# An antibody interface with a 2Fe-2S ferredoxin-type domain

An arginine on a target loop, contacted through both its side chain and its backbone, was the most distinctive residue of the site studied here. The target was a 2Fe-2S ferredoxin-type domain-containing protein from Hymenobacteraceae, and the binder was an antibody Fv. All structures and binding outcomes were computed, and none was measured.

Target sequence: MPNLVVQNLANRVVKVAQGQTLLKALQADYIDWMHACGAKGRCTTCRLVVVEGLQHFGPLTESEEKCRAKGRLNDNERLACQCTLTGGDAIGLVPEQTKLPHLTYTD

Starting design: VH: QITLKESGPTLVKPTQTLTLTCTVSGFSLTDYGVHWIRQPPGKALEWLGVIFEDGIKFYNAAFMSRLTITKDNSKNQVVLTMNNMDPVDTATYYCARQSESGLEFDYWGQGTLVTVSS VL: DIQMTQSPSSLSASVGDRVTITCKASQDIRAIIAWYQQKPGKAPKLLIYDADERATGVPDRFSGSGYGTDFTFTISSLQPEDIATYFCQQAMSFPLTFGQGTKLEIK

In silico complex, binder last:
Amino acid sequence: MPNLVVQNLANRVVKVAQGQTLLKALQADYIDWMHACGAKGRCTTCRLVVVEGLQHFGPLTESEEKCRAKGRLNDNERLACQCTLTGGDAIGLVPEQTKLPHLTYTD
Amino acid sequence: QITLKESGPTLVKPTQTLTLTCTVSGFSLTDYGVHWIRQPPGKALEWLGVIFEDGIKFYNAAFMSRLTITKDNSKNQVVLTMNNMDPVDTATYYCARQSESGLEFDYWGQGTLVTVSS
Amino acid sequence: DIQMTQSPSSLSASVGDRVTITCKASQDIRAIIAWYQQKPGKAPKLLIYDADERATGVPDRFSGSGYGTDFTFTISSLQPEDIATYFCQQAMSFPLTFGQGTKLEIK
């Protein structure tokens, strides 16, 4: 079962089950994560900046491909509401623009 | 047909608590987030906060100490509560449905003018 | 907070004219911007989202473009019913913020 490490949330370790989106895994650990579009992948507020392990993610979804094509999602980013971990562990961080005011981040 | 309608008092005295109800139709509150936005007379829109379909809430930090948003999915109602009203809070208050495509608002209520004065 | 600065603050044009309104964001918002029309005494109406996508039922004369911090909203041939105030709104991060508006009048 791969681990996601959220670097700027005090290196919080989140277990990600097979086929589980990162957003569902974060929610299961009671980690608030912005997801304004209700997990439909149109908005980029649920995006994760991938520091390490980008190759361990499942394929881009159609929604993620559209976001990249329009420049809304960078090559080192995935949508937490869309993406899965299939090939191993990853390290990511919460983007500055989508930080939540009630959480403390360790930048 | 998708509609939102704000209801509540139109006149509030300073220091009192404002409660506004947004009644929605044509969509489920379990499928869409609803935002509150206000517009002081002749001024720009100000975003107040949101309640998402799963009940998670986000508030504008400028109002966070006195703002509460709640909902009742079965009654199709979203409620804004704002404590300690001041004359500068005089504005038209809108509720709006979040778009499926992002943090823009595809349907708005007609708005309700709330005047805060003695 | 991301500030949205519109230009011009007011504009007077003739029916049939091409009208251009600009918004500048204080930070990179990629293409995550919306444009609204607000007629006097009415709620705003969504015209453009994702910088260049027309909302459902919006006439072809309305368009948008831009990426990063500089955005343009265009009415290709002004119609009498287009008298309104137009706002931009960034949808990149909370708090969501709006431009101060551009009041459009017909000569």
């Amino acid at each position: 079962m791969p681990n996601l490490v959220v670097q700027n949330l005090a290196n919080r370790v989140v277990k990600v089950a097979q086929g589980q989106t990162l957003l569902k895994a974060l929610q299961a650990d009671y980690i608030d994560w912005m997801h304004a579009c209700g997990a439909k992948g149109r908005c980029t507020t649920c995006r994760l900046v991938v520091v390490e392990g980008l190759q361990h993610f499942g394929p881009l979804t159609e929604s993620e491909e559209k976001c990249r094509a329009k420049g809304r999602l960078n090559d080192n980013e995935r949508l937490a509401c869309q993406c899965t971990l299939t090939g191993g562990d990853a390290i990511g961080l919460v983007p500055e623009q989508t930080k939540l005011p009630h959480l403390t981040y360790t930048d | 047909q998708i509609t939102l309608k704000e209801s509540g008092p139109t006149l509030v005295k300073p220091t009192q608590t404002l409660t506004l109800t947004c009644t929605v139709s044509g969509f489920s509150l379990t499928d869409y987030g609803v935002h509150w936005i206000r517009q002081p007379p002749g001024k720009a829109l100000e975003w107040l906060g949101v309640i998402f379909e799963d009940g998670i809430k986000f508030y504008n930090a400028a109002f966070m100490s006195r703002l509460t948003i709640t909902k009742d999915n079965s009654k199709n109602q979203v409620v804004l509560t704002m404590n300690n009203m001041d004359p500068v809070d005089t504005a038209t208050y809108y509720c709006a449905r979040q778009s499926e495509s992002g943090l823009e608002f595809d349907y708005w209520g007609q708005g309700t003018l709330v005047t805060v004065s003695s | 907070d991301i500030q949205m600065t519109q230009s011009p603050s007011s504009l007077s044009a003739s029916v049939g004219d091409r009208v251009t309104i600009t918004c500048k964001a204080s930070q990179d918002i990629r293409a995550i911007i919306a444009w609204y029309q607000q007629k006097p005494g009415k709620a705003p109406k969504l015209l453009i989202y994702d910088a260049d996508e027309r909302a459902t039922g919006v006439p072809d004369r309305f368009s948008g473009s831009g990426y990063g911090t500089d955005f343009t909203f265009t009415i290709s041939s002004l119609q009498p019913e287009d008298i309104a105030t137009y706002f931009c709104q960034q949808a990149m991060s909370f708090p969501l913020t709006f431009g101060q508006g551009t009041k459009l009048e017909i000569k």

Binder residues carry HC (heavy chain) or LC (light chain) and are numbered sequentially along each chain; unprefixed residues belong to the target. In the starting model, LC Arg30 and LC Asp50 met that arginine, Arg72, while the heavy chain lay against Met34, His35 and Ala36. Each candidate was made from and compared with the current lead, initially the starting design.

## The Arg72 loop and the Ala36 surface

The first candidate carried glycine in place of HC Glu100 and lysine in place of LC Arg30. Its predicted affinity was sharply lowered. In CDR-L1, LC Arg30 had packed against Arg72, hydrogen-bonded to its backbone and formed a salt bridge with Glu77, despite the like charge of nearby Arg47. HC Glu100, in CDR-H3, had only grazed Cys37 and Arg42. No reliable pose emerged. Lysine may not reproduce arginine's several interactions, and glycine may have loosened its loop.

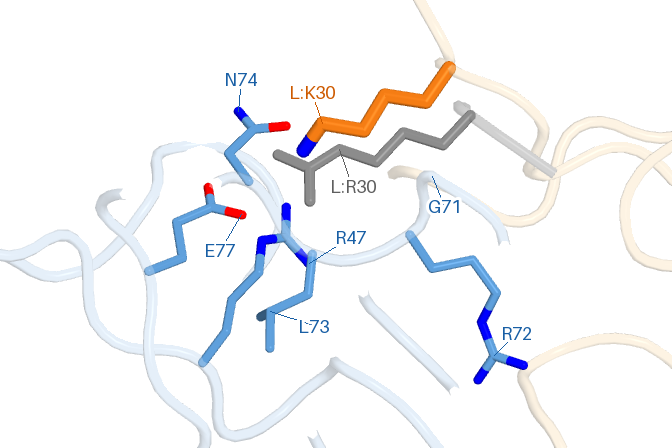
Lysine in place of LC Arg30 near Arg47, Arg72 and Glu77, with the old side chain gray, the new one orange and target residues blue. Each close-up shows one of several predicted models, with close polar atoms joined by dashes; a bond that most other predictions lack is treated as absent in the text.

Phenylalanine in place of HC Gln98, with glutamate in place of LC Ala31, was a large predicted regression. HC Gln98 had rested on Ala36 and hydrogen-bonded to its backbone, whereas LC Ala31 had scarcely reached Lys70. The complex could not be modelled confidently. A phenyl ring cannot supply that hydrogen bond, which offered one possible explanation.

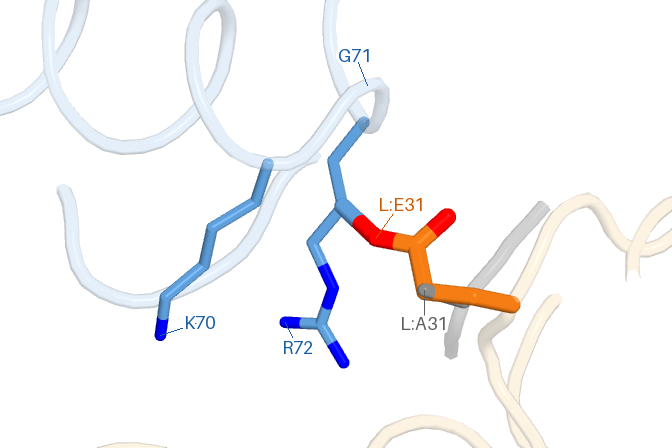
Glutamate in place of LC Ala31, with Lys70, Gly71 and Arg72.

The candidate with aspartate in place of LC Arg30 and tryptophan in place of LC Asp50 was predicted to bind far less tightly. Both original residues had packed against Arg72, and LC Asp50, in CDR-L2, had also paired with its charge. No dependable structure resulted, but losing that salt bridge and bringing an acid toward Glu77 were both plausible costs.

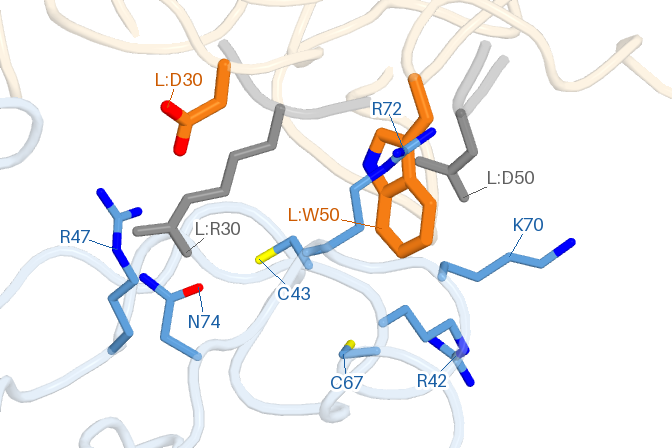
Tryptophan in place of LC Asp50 and aspartate in place of LC Arg30, near Arg47, Lys70 and Arg72.

With tyrosine in place of both HC Glu100 and LC Arg30, computed affinity fell steeply. The binder's placement was uncertain, leaving the new contacts unknown. Tyrosine lacks the charge with which LC Arg30 had engaged Glu77, although the added bulk in CDR-H3 could also have contributed.

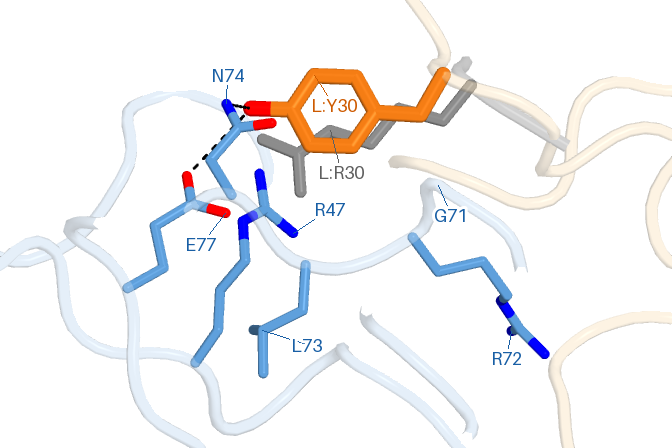
Tyrosine in place of LC Arg30, with Arg47, Arg72 and Glu77.

## The Met34 patch and the CDR-H3 contacts

Valine in place of HC Phe58, with glutamine in place of LC Ala31, brought no appreciable change in predicted binding. In CDR-H2, the phenylalanine had lain against Met34 and Leu100; valine met Pro101 instead. The glutamine only brushed Lys70 and Gly71. Elsewhere, LC Asp52 lost its salt bridge to Lys70, and framework residue LC Tyr67 its packing on Gly71, suggesting some tolerance in these contacts. The lead was retained.

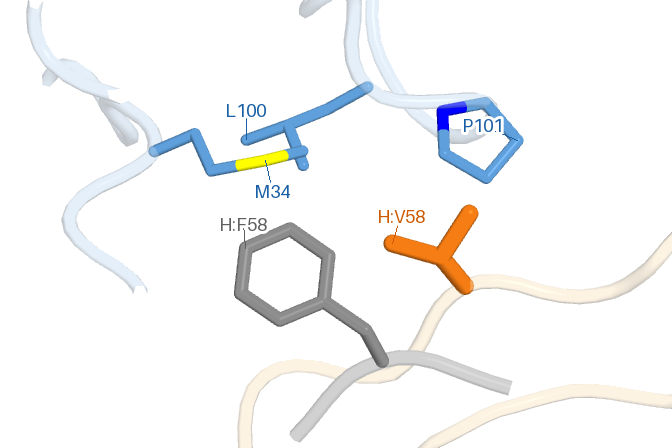
Valine in place of HC Phe58, with Met34, Leu100 and Pro101.

A candidate with tyrosine in place of HC Ser101 and leucine in place of LC Ile32 was expected to bind about as tightly as the current lead, and was not kept. Before and after, the heavy-chain position skirted Arg42 and Cys43, and the light-chain position Thr44 and Arg72. Neither substitution established a substantial contact.

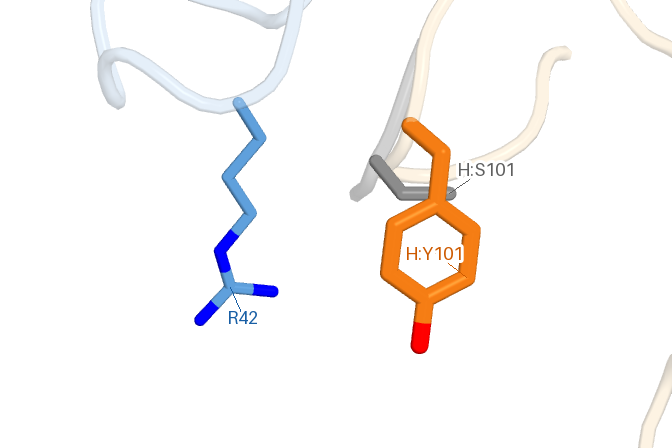
Tyrosine in place of HC Ser101, beside Arg42.

Tyrosine in place of HC Leu103, with isoleucine in place of LC Asp50, greatly lowered modelled affinity. The leucine, in CDR-H3, had fitted against Ala36 and Thr45, and the aspartate had paired with Arg72. In the absence of a trustworthy pose, crowding by the ring and loss of the salt bridge remained inseparable possibilities.

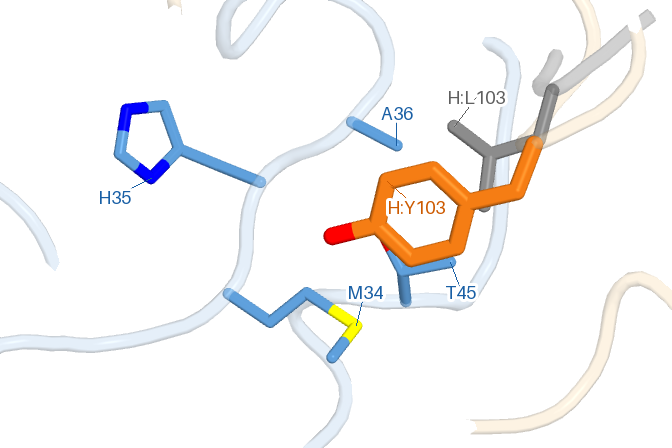
Tyrosine in place of HC Leu103, with Met34, His35, Ala36 and Thr45.

Isoleucine in place of HC Phe58, with phenylalanine in place of HC Leu103, was a predicted regression. Both substitutions kept hydrophobic character, but no secure model showed whether packing on Met34, Leu100, Ala36 and Thr45 survived. Because valine had been tolerated at HC position 58, suspicion fell more on the aromatic ring at HC position 103.

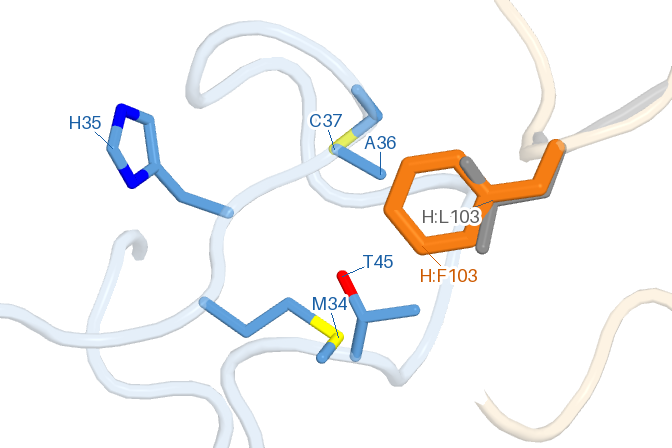
Phenylalanine in place of HC Leu103, laid onto the earlier design's pose near Ala36, Cys37 and Thr45.

The candidate with serine in place of HC Asp54 and tyrosine in place of HC Phe58 was predicted to bind less tightly. The aspartate had hydrogen-bonded to His35, and the phenylalanine had covered Met34 and Leu100. The new arrangement was unresolved. Shorter, uncharged serine may have suited His35 poorly, though the tyrosine's effect was not isolated.

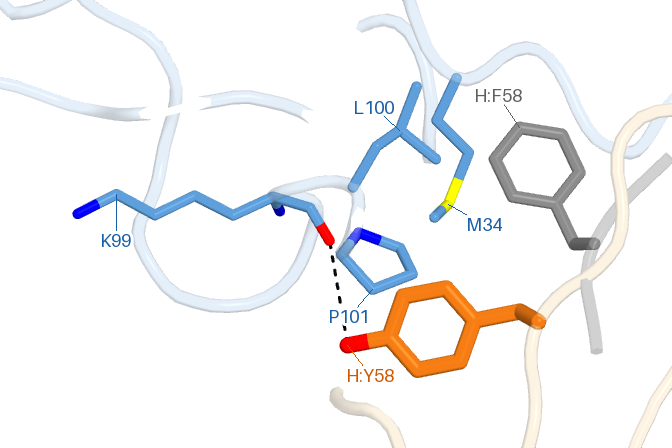
Tyrosine in place of HC Phe58, with Met34, Leu100 and Pro101.

With aspartate in place of HC Glu100 and lysine in place of LC Arg30, predicted affinity was lowered. Both charges were conserved, yet no convincing pose was obtained. Since HC Glu100 had made only glancing contacts, the result suggested that Arg72 and Glu77 favored the reach and hydrogen-bonding geometry of arginine over positive charge alone.

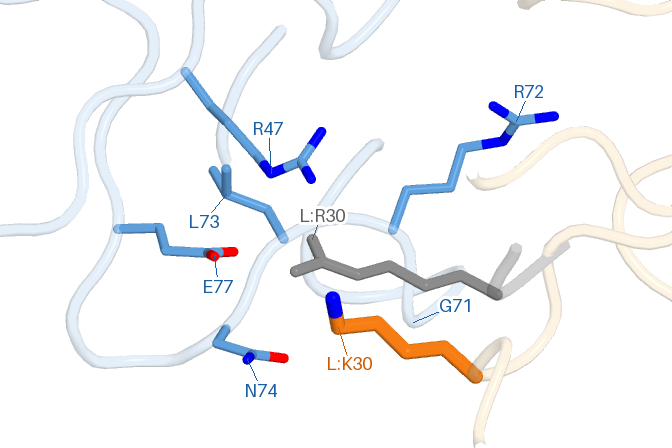
Lysine in place of LC Arg30, with Arg72, Asn74 and Glu77.

## The light chain at Lys70, Arg72 and Gln97

Aspartate in place of LC Glu53, with phenylalanine in place of LC Met92, was a predicted improvement and became the current lead. The shorter acid preserved the salt bridge to Lys70. In CDR-L3, phenylalanine kept methionine's contact with Gln97 and also reached Arg47, while HC Phe52 gained packing against Met34. Broader packing may have helped, but neither substitution was tested alone.

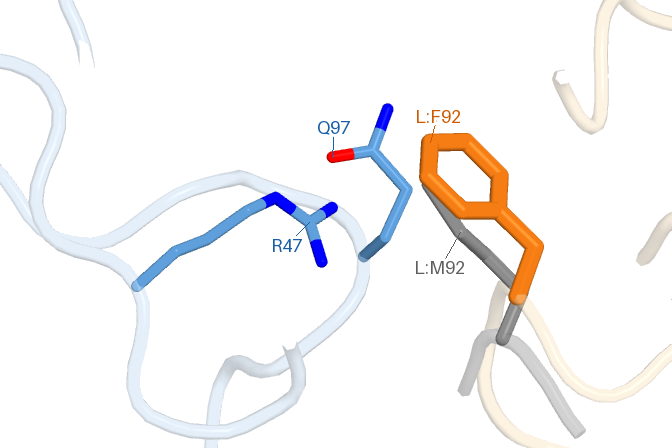
Phenylalanine in place of LC Met92, with Arg47 and Gln97.

The candidate with histidine in place of HC Ser101 and aspartate in place of LC Ile32 was predicted to bind more tightly, and both substitutions were carried forward. Whereas serine had hardly met Arg42 and Cys43, histidine made a backbone-mediated hydrogen bond with Arg72. The aspartate replaced isoleucine's packing on Arg72 in the lead with a salt bridge, and LC Asp50 gained a backbone hydrogen bond with Lys70. A more polar, acidic surrounding appeared to suit the target's arginine.

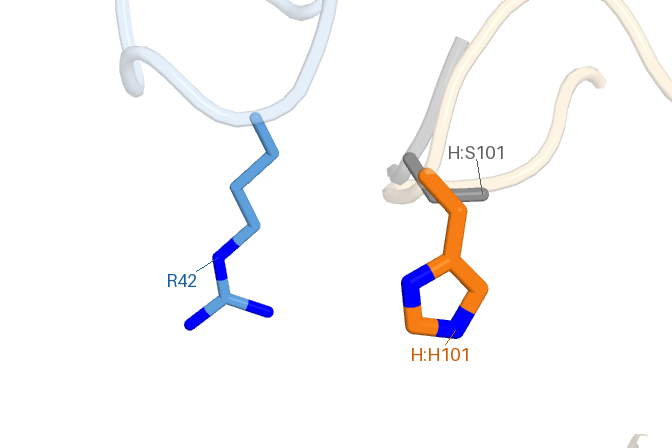
Histidine in place of HC Ser101, beside Arg42.

## The heavy chain at His35, Arg42 and Pro101

Valine in place of HC Phe58, with tyrosine in place of HC His101, left computed affinity about level, so the lead stood. Phenylalanine had contacted Met34 and Pro101 in this lead; valine kept only Pro101. Tyrosine exchanged the hydrogen bond for faint contact with Arg42, Cys43 and Arg72, and LC Phe92 lost its packing on Arg47. None of the lost interactions therefore seemed essential.

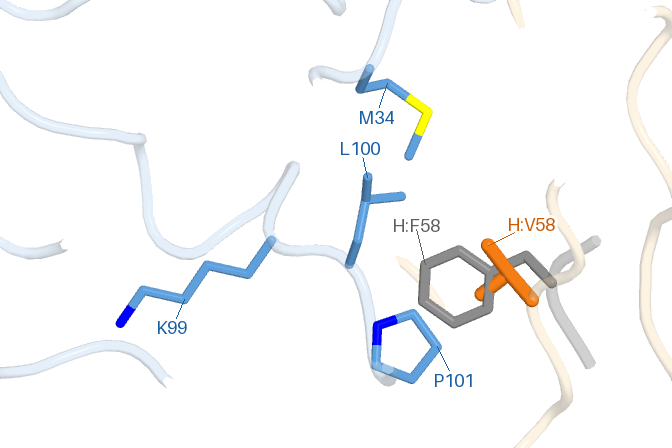
Valine in place of HC Phe58, with Met34, Lys99, Leu100 and Pro101.

Histidine in place of HC Glu53, with tyrosine in place of HC Phe58, was a large predicted improvement and became the current lead. The glutamate, in CDR-H2, had hydrogen-bonded to the Gly38 backbone; histidine instead packed against and hydrogen-bonded to His35. Tyrosine retained the contacts with Met34 and Pro101. HC Ile56 gained packing on His102, while HC Asp54 lost its hydrogen bond to His35 and LC Phe92 its packing on Arg47. The gain could not be assigned to either substitution alone.

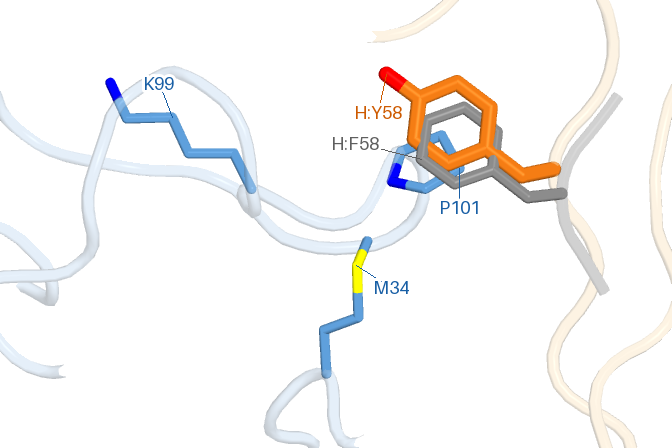
Tyrosine in place of HC Phe58, with Met34, Lys99 and Pro101.

The candidate with tyrosine in place of HC His53 and tryptophan in place of LC Asp53 was expected to bind far less tightly. Tyrosine preserved both interactions with His35 and added packing on Gly38, although HC Ile56 no longer packed against His102. Tryptophan merely brushed Lys70, where aspartate had formed a salt bridge. Loss of that charge pair seemed the likelier cause.

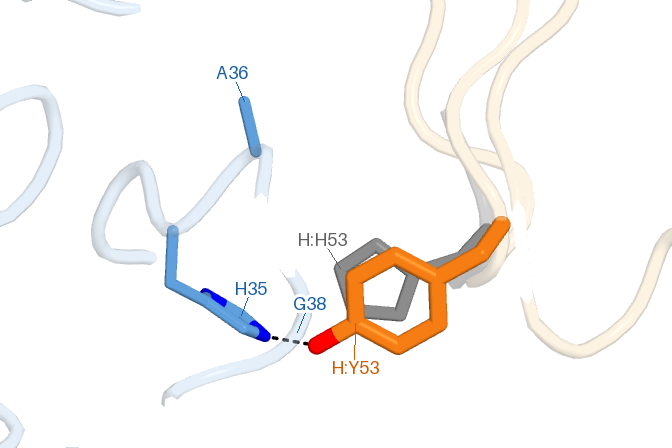
Tyrosine in place of HC His53, with His35, Ala36 and Gly38.

With alanine in place of HC Asp54 and tryptophan in place of HC Lys57, modelled affinity dropped sharply. The aspartate had been only marginally in contact with His35, and alanine found no consistent partner. Tryptophan packed against Pro101, which lysine had only grazed. These contacts did not explain so large a loss.

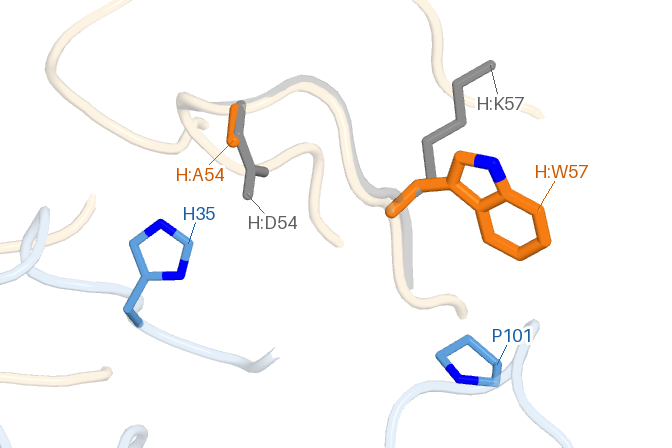
Tryptophan in place of HC Lys57 and alanine in place of HC Asp54, with His35 and Pro101.

Leucine in place of HC His53, with aspartate in place of HC Glu100, produced essentially no predicted change and was not adopted. Leucine gave up the His35 interactions and lay against Gly38. In this lead, the glutamate had bridged to Lys40 and Arg42 and packed on the latter; aspartate kept only the Lys40 bridge. This tolerance suggested that the earlier gain did not depend on histidine's hydrogen bond to His35.

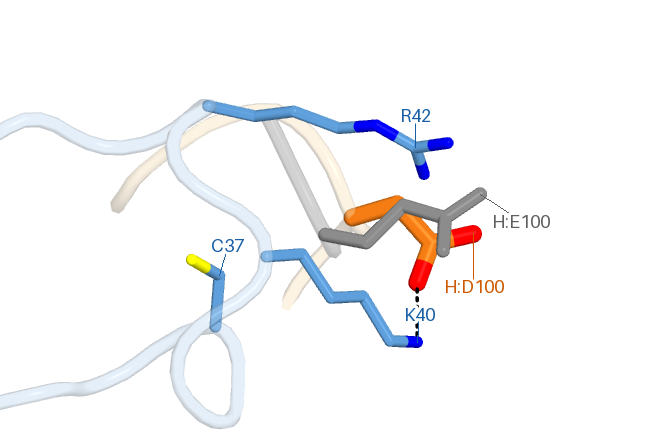
Aspartate in place of HC Glu100, with Cys37, Lys40 and Arg42.

## The interface as a whole

The best design carried HC His53, HC Tyr58, HC His101, LC Asp32, LC Asp53 and LC Phe92. Its interface was modelled confidently, and its predicted binding was far better than that of the starting design.

Best design: VH: QITLKESGPTLVKPTQTLTLTCTVSGFSLTDYGVHWIRQPPGKALEWLGVIFHDGIKYYNAAFMSRLTITKDNSKNQVVLTMNNMDPVDTATYYCARQSEHGLEFDYWGQGTLVTVSS VL: DIQMTQSPSSLSASVGDRVTITCKASQDIRADIAWYQQKPGKAPKLLIYDADDRATGVPDRFSGSGYGTDFTFTISSLQPEDIATYFCQQAFSFPLTFGQGTKLEIK

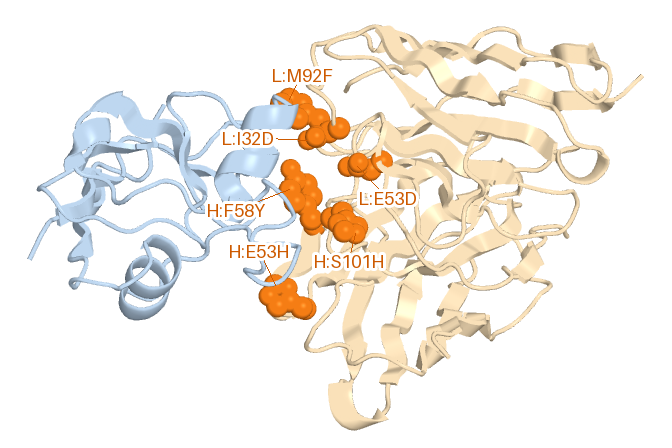
The whole complex, with the target pale blue, the binder pale orange and side chains that differ from the start as orange spheres.

Because substitutions came in pairs, preferences at single positions remained inferences. On the light chain, the predictions favored acids facing the target's basic residues: LC Asp32 and LC Asp50 at Arg72, and LC Asp52 and LC Asp53 at Lys70. They also favored LC Arg30 linking the Arg72 backbone to Glu77, with LC Phe92 against Gln97 and LC Phe94 against Met34.

On the heavy chain, the favored arrangement placed HC Phe52 and hydrogen-bonding HC Gln98 at Ala36, aliphatic HC Leu103 at Thr45, and an acid at HC position 100 near Lys40. HC Tyr58 covered Met34 and Pro101, HC Ile56 met Asp32, Leu100 and His102, and HC position 53 accepted histidine or leucine. The predictions argued against replacing LC Arg30, even with lysine, against aromatic rings at HC positions 98 and 103, and against removing the acid from LC position 50, LC position 53 or HC position 54.